# Nanobody designs against a bacterial IS200-like transposase domain

The target is a bacterial protein containing an IS200-like transposase domain, and the sequence used here may be only one domain of it. The binder is a 123-residue nanobody (VHH). All structures are computed, so every effect on binding is a prediction and not a measurement.

Target: MSRPLRLEFPESLHHVSSRGNARQDIFRDDTDRELFVALLGTCVKRFDWTVTAYVLMSNHVHLVIQLTSETLSRGMKWLNGKYAQAFNRRHRRGGHLFQGRPDMRLVTSCSIR

Starting binder: QVQLVESGGGLVQAGGSLRLSCTASGRIDGIYVMAWFRQAPGKERDRVSAIKWSGKRTWYHDSVKGRFTISRDNAKNTVYLQMNSLKPEDTAVYYCAAGSLFFGEGGGPKDYWGQGTQVTVSS

Computed backbone of the complex, before any changes:
Amino acid sequence: MSRPLRLEFPESLHHVSSRGNARQDIFRDDTDRELFVALLGTCVKRFDWTVTAYVLMSNHVHLVIQLTSETLSRGMKWLNGKYAQAFNRRHRRGGHLFQGRPDMRLVTSCSIR
Amino acid sequence: QVQLVESGGGLVQAGGSLRLSCTASGRIDGIYVMAWFRQAPGKERDRVSAIKWSGKRTWYHDSVKGRFTISRDNAKNTVYLQMNSLKPEDTAVYYCAAGSLFFGEGGGPKDYWGQGTQVTVSS
């Protein structure tokens, strides 16, 4: 059953996923997850996104976002960049956290894989 | 963790106007969307209108387009529904809803609901 606030704005719906470099954990504890969600909130307000779902796995993240499509790449670059910087600072590490660019797929129907 | 309080409902004659208000409190920093729903007696709860955080992206059910206007004041954490040219068919309990990014029971975004405010439009 879909969420009651999944609304029919005149915008496209995208599935986005990001994975840790060399399959490493991108969330080591719940504080990391809370930080990611706080940054997502800032991103959502900046680009006026609607988030219908997210899953924060230890080594990857999935988002389902309704948005104006030109904001997707710009917003995800900001989000992943800010999170990686904060993660590296918190855990005193360097280097790339995420493996490349996020996978971004347009959702054209209500099919479930 | 988020509380929504509606106000502004009441009895009005057909053709009249009402303005509903909904004020959010608690952990409001994760709210990205607010909406109005309504439930008439014997019917399912139905979508009326929605507004994103910026206030510039709105949605209206076809049955209310041109008569209802949704707006928000982010400084007051309040959303409004201006209802003009009211019809007896608009009679319902109106519910405010908000979507928040902060964790629900199963993780992910969570929806919050107000207690509702009665709107009655007489002939």
């Amino acid at each position: 059953m879909s969420r009651p606030l999944r609304l029919e704005f005149p915008e496209s719906l995208h599935h986005v996923s990001s994975r840790g470099n060399a399959r490493q954990d991108i969330f080591r504890d719940d504080t990391d997850r809370e930080l990611f969600v706080a940054l997502l909130g800032t991103c959502v307000k900046r680009f006026d996104w609607t988030v219908t779902a997210y899953v924060l796995m230890s080594n990857h993240v999935h988002l389902v976002i309704q948005l104006t499509s030109e904001t997707l790449s710009r917003g995800m670059k900001w989000l992943n960049g800010k999170y990686a910087q904060a993660f590296n600072r918190r855990h005193r590490r360097g280097g790339h956290l995420f493996q490349g660019r996020p996978d971004m797929r347009l959702v054209t129907s209500c099919s479930i894989r | 963790q988020v509380q929504l309080v509606e106000s502004g409902g009441g009895l009005v004659q057909a053709g009249g106007s009402l303005r509903l208000s909904c004020t959010a409190s608690g952990r409001i920093d994760g709210i990205y969307v607010m909406a109005w729903f309504r439930q008439a007696p014997g019917k399912e709860r139905d979508r009326v209108s929605a507004i994103k955080w910026s206030g510039k992206r709105t949605w209206y059910h076809d049955s209310v387009k041109g008569r209802f206007t949704i707006s928000r004041d982010n400084a007051k954490n309040t959303v409004y529904l201006q209802m003009n040219s009211l019809k007896p068919e608009d009679t319902a309990v109106y519910y405010c809803a908000a979507g928040s990014l902060f964790f629900g029971e199963g993780g992910g975004p969570k929806d919050y609901w107000g207690q509702g405010t009665q709107v009655t439009v007489s002939s």

Numbering is sequential along each chain and follows no antibody scheme.

The site spans the target's N-terminal loop (P4 to E11), a helix carrying V37, V44 and K45, the loop residue D48, and a strand running through T50 to Y54. In the starting model, the binder's framework lies against the N-terminal loop, CDR2 reaches target F9, E11 and D48, and CDR1 and CDR3 cover the helix and strand. Each design is built on the current lead and compared with it.

## G55S

Introduce G55S and what you get is a large decline in predicted binding. Binder G55, in CDR2, has no steady target contact, yet with serine the complex can no longer be placed with confidence. Glycine may allow a backbone turn that serine strains, disturbing the neighboring contacts. The starting binder remains the lead.

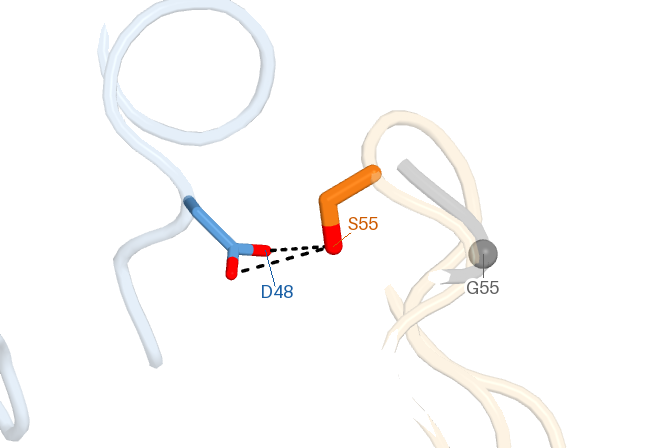
G55S near target D48, with the old side chain gray, the new one orange and target residues blue, as in all close-ups. Dashes in these pictures mark polar contacts in a single prediction; a bond that most other predictions lack is treated as absent in the text.

## Y32Q/G99N/G106S/P109A

The Y32Q/G99N/G106S/P109A variant is predicted to bind more tightly than the current lead. In CDR1, Q32 keeps the tyrosine's packing against target V44, T50 and V51 and its hydrogen bond to the V51 backbone. In CDR3, N99 only grazes the target, S106 makes no steady contact, and A109 gives up most of proline's packing along the target strand.

Elsewhere, binder R47 and K52 gain salt bridges to target E8 and D48, respectively, while binder D29 and A50 lose contacts. The new charge pairs may help, but no single edit can take the credit. All four edits are carried forward.

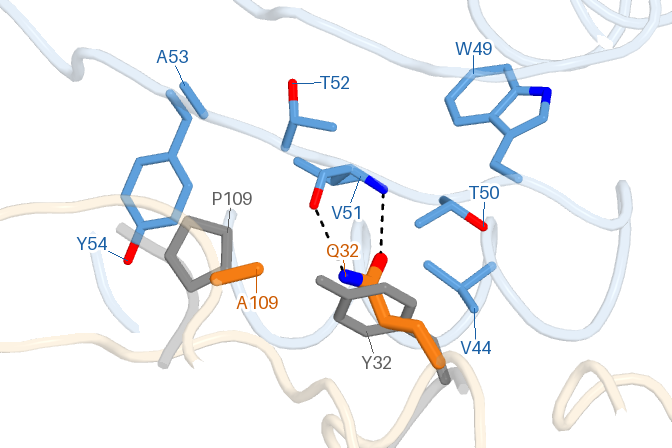
Y32Q and P109A beside target V44 and the stretch from W49 to Y54.

## K52R

Binding-wise, the K52R variant is predicted to be impaired. In CDR2, arginine keeps the lysine's salt bridges to target E11 and D48 and adds a hydrogen bond to T50, but it loses the packing against F9 and D48. Positive charge alone seems insufficient, and lysine's slimmer tip may fit this space better. The lead keeps K52.

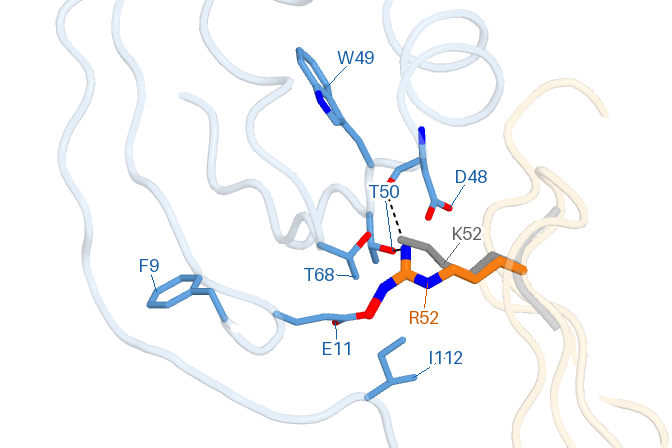
K52R among target F9, E11, D48 and T50.

## S54H/K56Y/G107R/G108P

The S54H/K56Y/G107R/G108P variant's modeled grip is looser than before. In CDR2, H54 still rests against target K45 but loses serine's hydrogen bond and packing with D48. Binder Y56 and R107 find no steady partner, while P108 packs against target A53. Losing the hydroxyl beside an aspartate is a plausible cost, though the edits are not separated. None is kept.

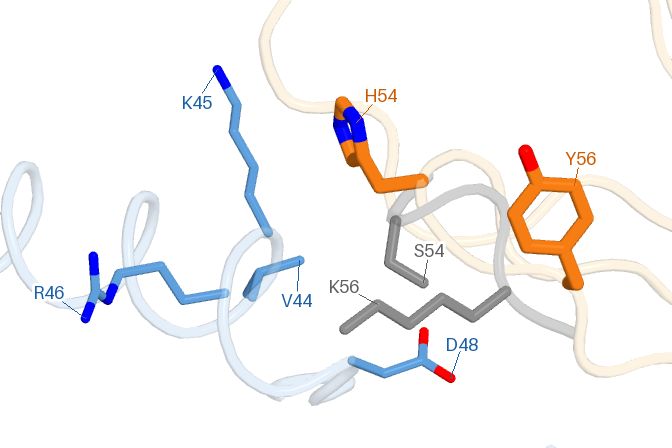
S54H and K56Y near target K45, R46 and D48.

## I31M/W59H/D111V

Introduce I31M/W59H/D111V and the prediction is essentially no shift in binding. M31 in CDR1 merely brushes target V44, as isoleucine does. H59 in CDR2 retains target F9 but loses tryptophan's contacts with E8, and binder R47 loses its salt bridge to E8 as well. In CDR3, V111 gains packing against target L7. Gains and losses may cancel, and the lead stands.

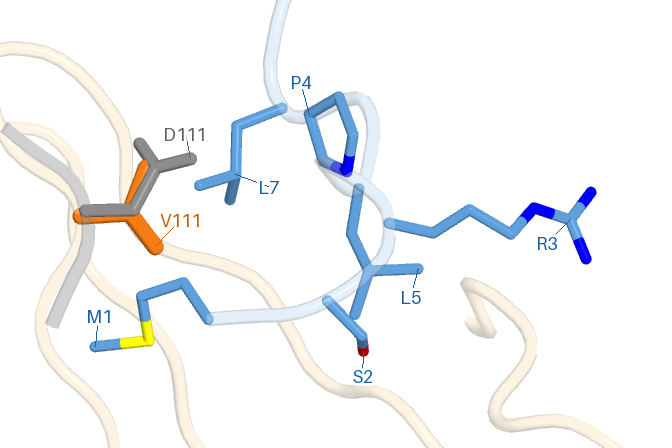
D111V beside the target's N-terminal residues, including P4, L5 and L7.

## F102L/E105R/G108V

The F102L/E105R/G108V variant is expected to bind more tightly than the current lead. All three edits sit in CDR3. Where binder E105 has no steady contact, R105 forms a salt bridge with target D30, packs against R33 despite their like charges, and makes a backbone-to-backbone hydrogen bond with L56.

Binder L102 loses the backbone hydrogen bond to target Y54, and V108 only skims T52 and A53. The added reach of R105 is the likeliest benefit, although this design does not isolate it. All three edits join the lead.

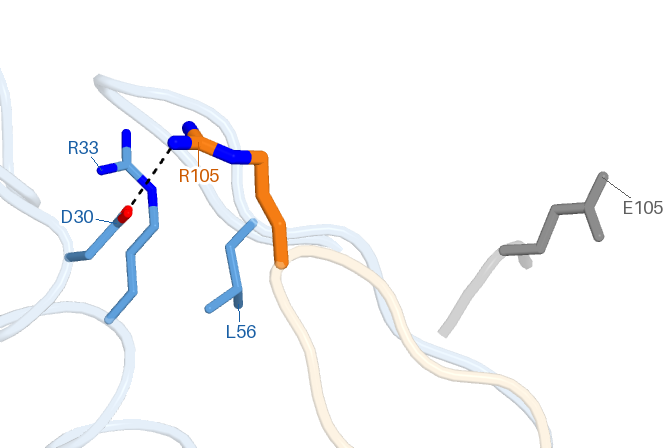
E105R with target D30, R33 and L56, the old binder laid onto the new pose.

## Q32H

For binding, the Q32H variant is predicted to be impaired. Histidine contacts target V44, T50 and V51 just as glutamine does, including the hydrogen bond to the V51 backbone. Binder S54 loses a backbone hydrogen bond to target D48 and binder R47 gains one to the target P4 backbone, but the contacts offer no clear explanation. Q32 stays.

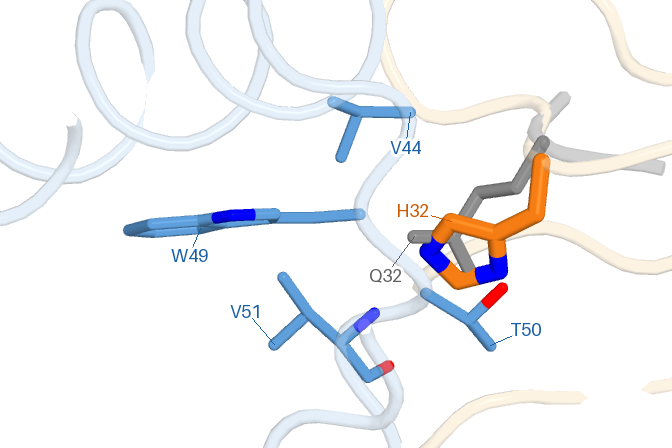
Q32H against target V44, T50 and V51.

## K52V/R57A/G107Y

The K52V/R57A/G107Y variant's predicted hold on the target is looser than before. Binder K52 and R57 both pair with target E11, and their uncharged replacements cannot. V52 also loses the contacts with target F9 and T50. New packing, from binder A57 onto target F9 and T68 and from binder Y107 onto target Y54, apparently does not compensate for leaving the glutamate unpaired. The edits are dropped.

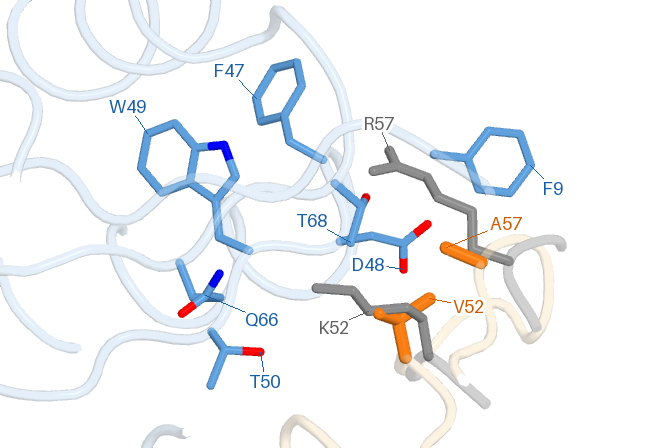
K52V and R57A near target F9, D48, T50 and T68.

## N99W/L101M/R105W/S106G

Introduce N99W/L101M/R105W/S106G and predicted binding declines. The larger CDR3 side chains add contact: W99 packs against target R6, T50 and T52, and M101 reaches L40 while retaining V51 and Y54. However, W105 replaces the salt bridge to target D30 with a neutral hydrogen bond, and G106 gives up serine's packing against V55. Those losses may outweigh the extra surface covered. The lead is unchanged.

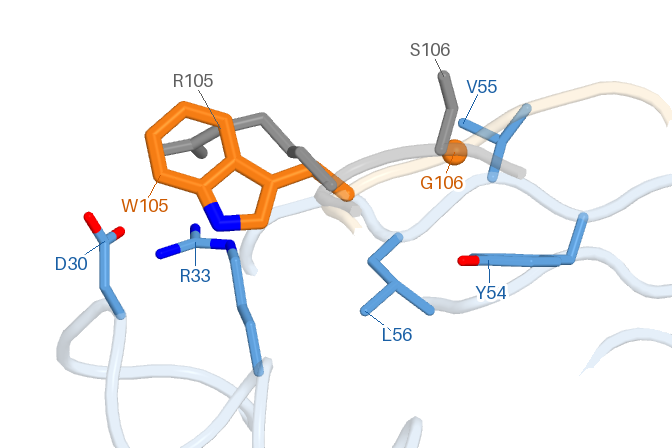
R105W and S106G near target D30, R33, V55 and L56.

## S54A/G104Y/A109S

The S54A/G104Y/A109S variant is predicted to bind far less tightly than the current lead. Binder A54 loses the hydrogen bonding to target D48, and Y104 loses glycine's backbone hydrogen bond to target Y54 without finding another partner. S109 gains a hydrogen bond to the target V51 backbone but stops packing against T52.

Binder W53 and S106 also lose their packing. CDR2 and CDR3 seem to be loosened together, which could account for the size of the drop. None of the edits is kept.

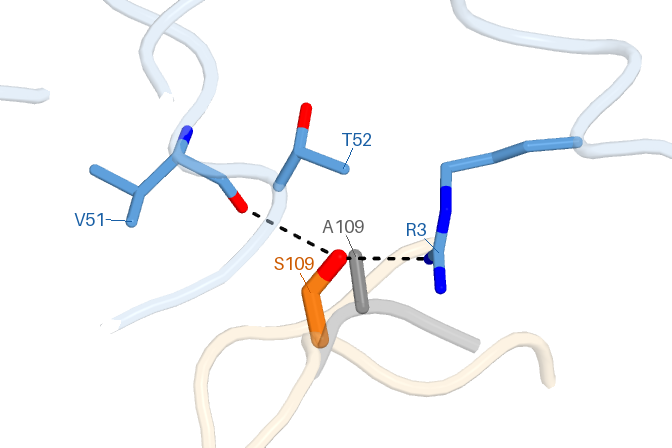
A109S near target R3, V51 and T52.

## G107L/V108S/D111L

In binding terms, the G107L/V108S/D111L variant is modeled as impaired. Binder L107 keeps the backbone hydrogen bond with target Y54 but adds no packing, and S108 is as peripheral as valine. L111 retains packing against target L5 while losing P4 and the aspartate's hydrogen bond to the L5 backbone. That loss may contribute, as may replacing a flexible glycine. The lead stays as it is.

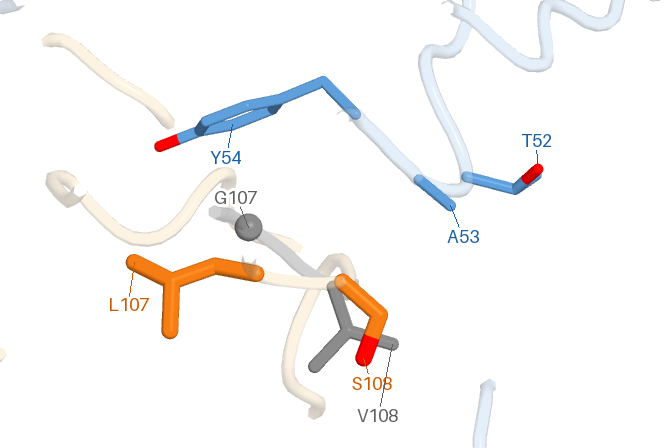
G107L and V108S beside target T52, A53 and Y54.

## D29E/V33A/D111A

The D29E/V33A/D111A variant's computed grip is looser than before. In CDR1, E29 remains at the fringe of target K45, and shortening binder V33 removes its packing against target F9. Binder A111 loses the contact with target P4 and the hydrogen bond to L5. Thinner coverage of the N-terminal loop is a possible cause. These edits are not carried forward.

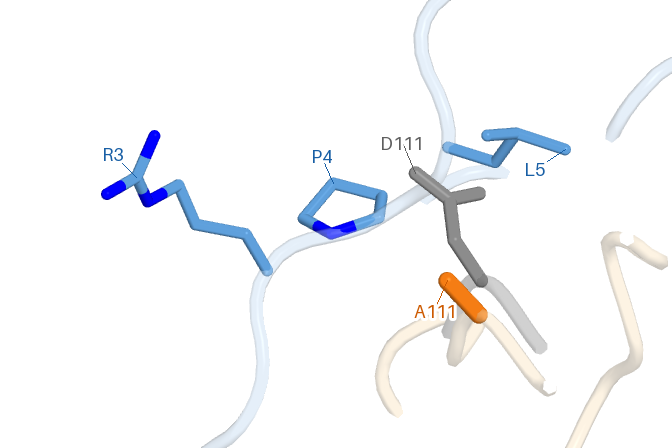
D111A beside target R3, P4 and L5.

## L102G

Introduce L102G and the models show no real shift in binding. Leucine only grazes target Y54, while glycine makes a backbone hydrogen bond to it, and some CDR2 contacts rearrange. The side chain at this position appears to contribute little. The lead keeps L102.

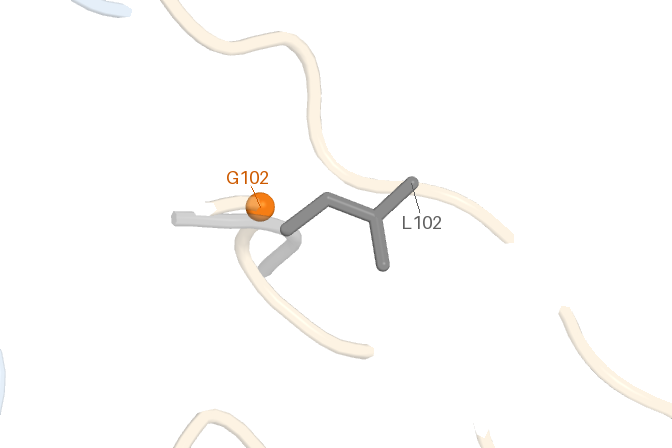
L102G, with no target residue close enough to be drawn.

## S100G/S106V/D111Y

The S100G/S106V/D111Y variant is predicted to bind about as tightly as the current lead. Binder position 100 has no steady contact either way, and V106 packs against target V55 as serine does. Y111 keeps packing against target L5 but loses P4 and the hydrogen bond. Losing these aspartate contacts therefore need not be costly, which cautions against blaming D111L or D111A alone for the earlier declines. The lead is retained.

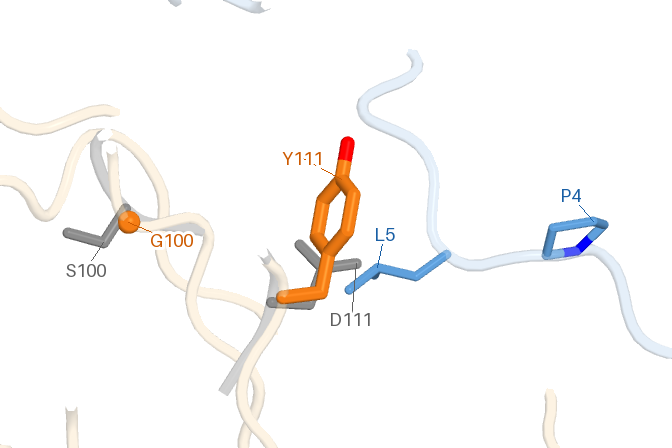
D111Y and S100G, shown with target P4 and L5.

## R105Q

Binding-wise, the R105Q variant is predicted to be impaired. Glutamine preserves the packing against target R33 and the backbone hydrogen bond with L56, but the salt bridge to D30 disappears. Binder D111 also stops packing against target L5. This single edit supports the inference that a positive charge at 105 is useful even beside a target arginine. R105 stays.

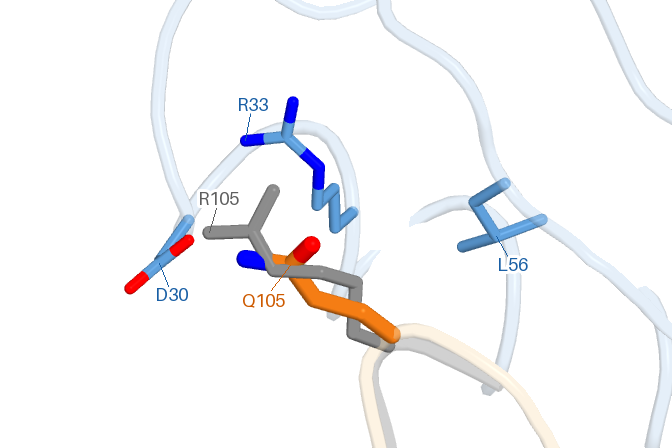
R105Q with target D30, R33 and L56.

## F103Y

The F103Y variant's modeled grip is no tighter or looser than before. Either ring packs against V37 on the target helix, and the added hydroxyl finds no hydrogen-bond partner on the target. The lead keeps F103.

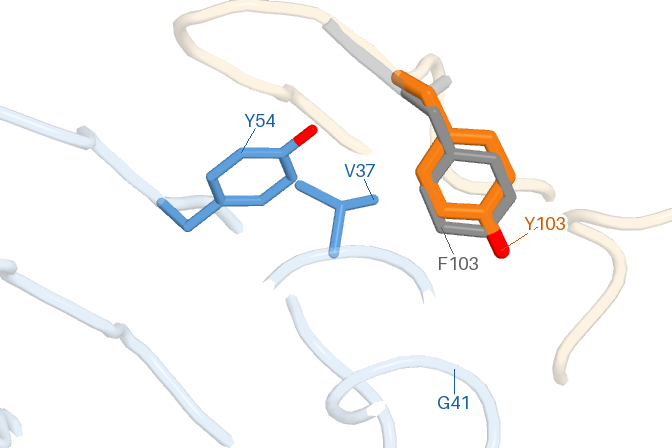
F103Y near target V37, G41 and Y54.

## S100V

Introduce S100V and the result is an improvement in predicted binding. Neither serine nor valine makes steady contact with the target, so the contacts do not explain the gain. A beta-branched residue might steady CDR3 next to binder L101, but that is conjecture. V100 is carried forward.

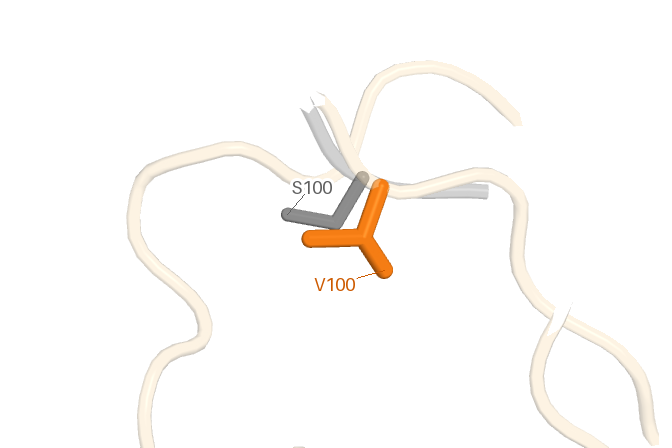
S100V, with no target residue near enough to be drawn.

## Q32K/W53Y/L101T

The Q32K/W53Y/L101T variant is expected to bind far less tightly than the current lead. The models give no reliable placement, so its contacts cannot be read. In the lead, binder Q32 and L101 meet the largely nonpolar patch around target V51, and W53 lies against target K45. Putting a charge and a shorter, polar side chain on that patch could be disruptive. The edits are dropped.

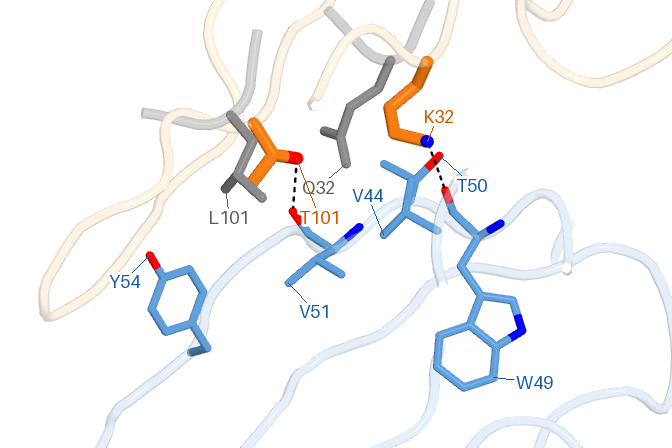
Q32K and L101T near target V44, T50, V51 and Y54.

## W53Y

The W53Y variant is essentially unchanged in predicted binding. Tyrosine packs against target K45 as tryptophan does, and its backbone gains a hydrogen bond to D48. This points to Q32K, L101T or the combination of edits as the source of the preceding drop. The lead keeps W53.

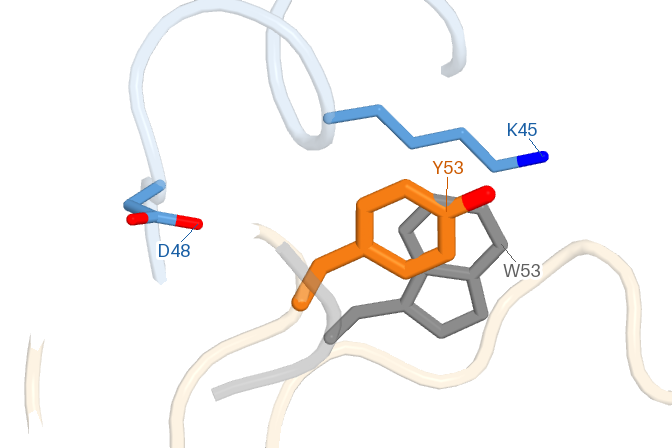
W53Y beside target K45 and D48.

## The resulting binder

The best design carries Y32Q/G99N/S100V/F102L/E105R/G106S/G108V/P109A. It is predicted to bind far better than the starting binder, and its interface is modeled with confidence.

Final binder: QVQLVESGGGLVQAGGSLRLSCTASGRIDGIQVMAWFRQAPGKERDRVSAIKWSGKRTWYHDSVKGRFTISRDNAKNTVYLQMNSLKPEDTAVYYCAANVLLFGRSGVAKDYWGQGTQVTVSS

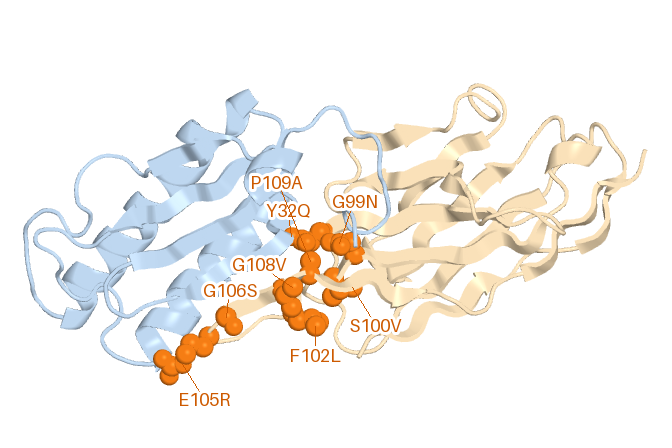
The final complex, with the target pale blue, the binder pale orange and the side chains that differ from the start as orange spheres.

## What this target wants

Around target F9, E11 and D48, the predictions favor a precise CDR2 arrangement: lysine at binder 52, tryptophan or tyrosine at 53, serine at 54 to hydrogen-bond with D48, and glycine at 55. Binder R47, A50, W59, F37 and W113 cover the target's N-terminal loop, with R47 pairing with E8.

At the helix and strand, the models prefer glutamine over histidine at binder 32, alongside leucine at 101 and an aromatic ring at 103. Binder G104, G107 and A109 make backbone hydrogen bonds to target Y54 and T52, and every design that replaces either glycine has lower predicted binding, though always with other edits present. Arginine is favored at binder 105, probably for its reach to target D30, although that salt bridge is not steady in the final model. Valine is favored at 100 without touching the target. Binder positions 102 and 111 appear more forgiving.

The predictions argue against replacing binder G55, K52 or S54, neutralizing R105, or combining a charge at 32 with a smaller polar residue at 101. They also give little reason to add bulk merely to cover more of the target, since several designs gain packing and still fall behind.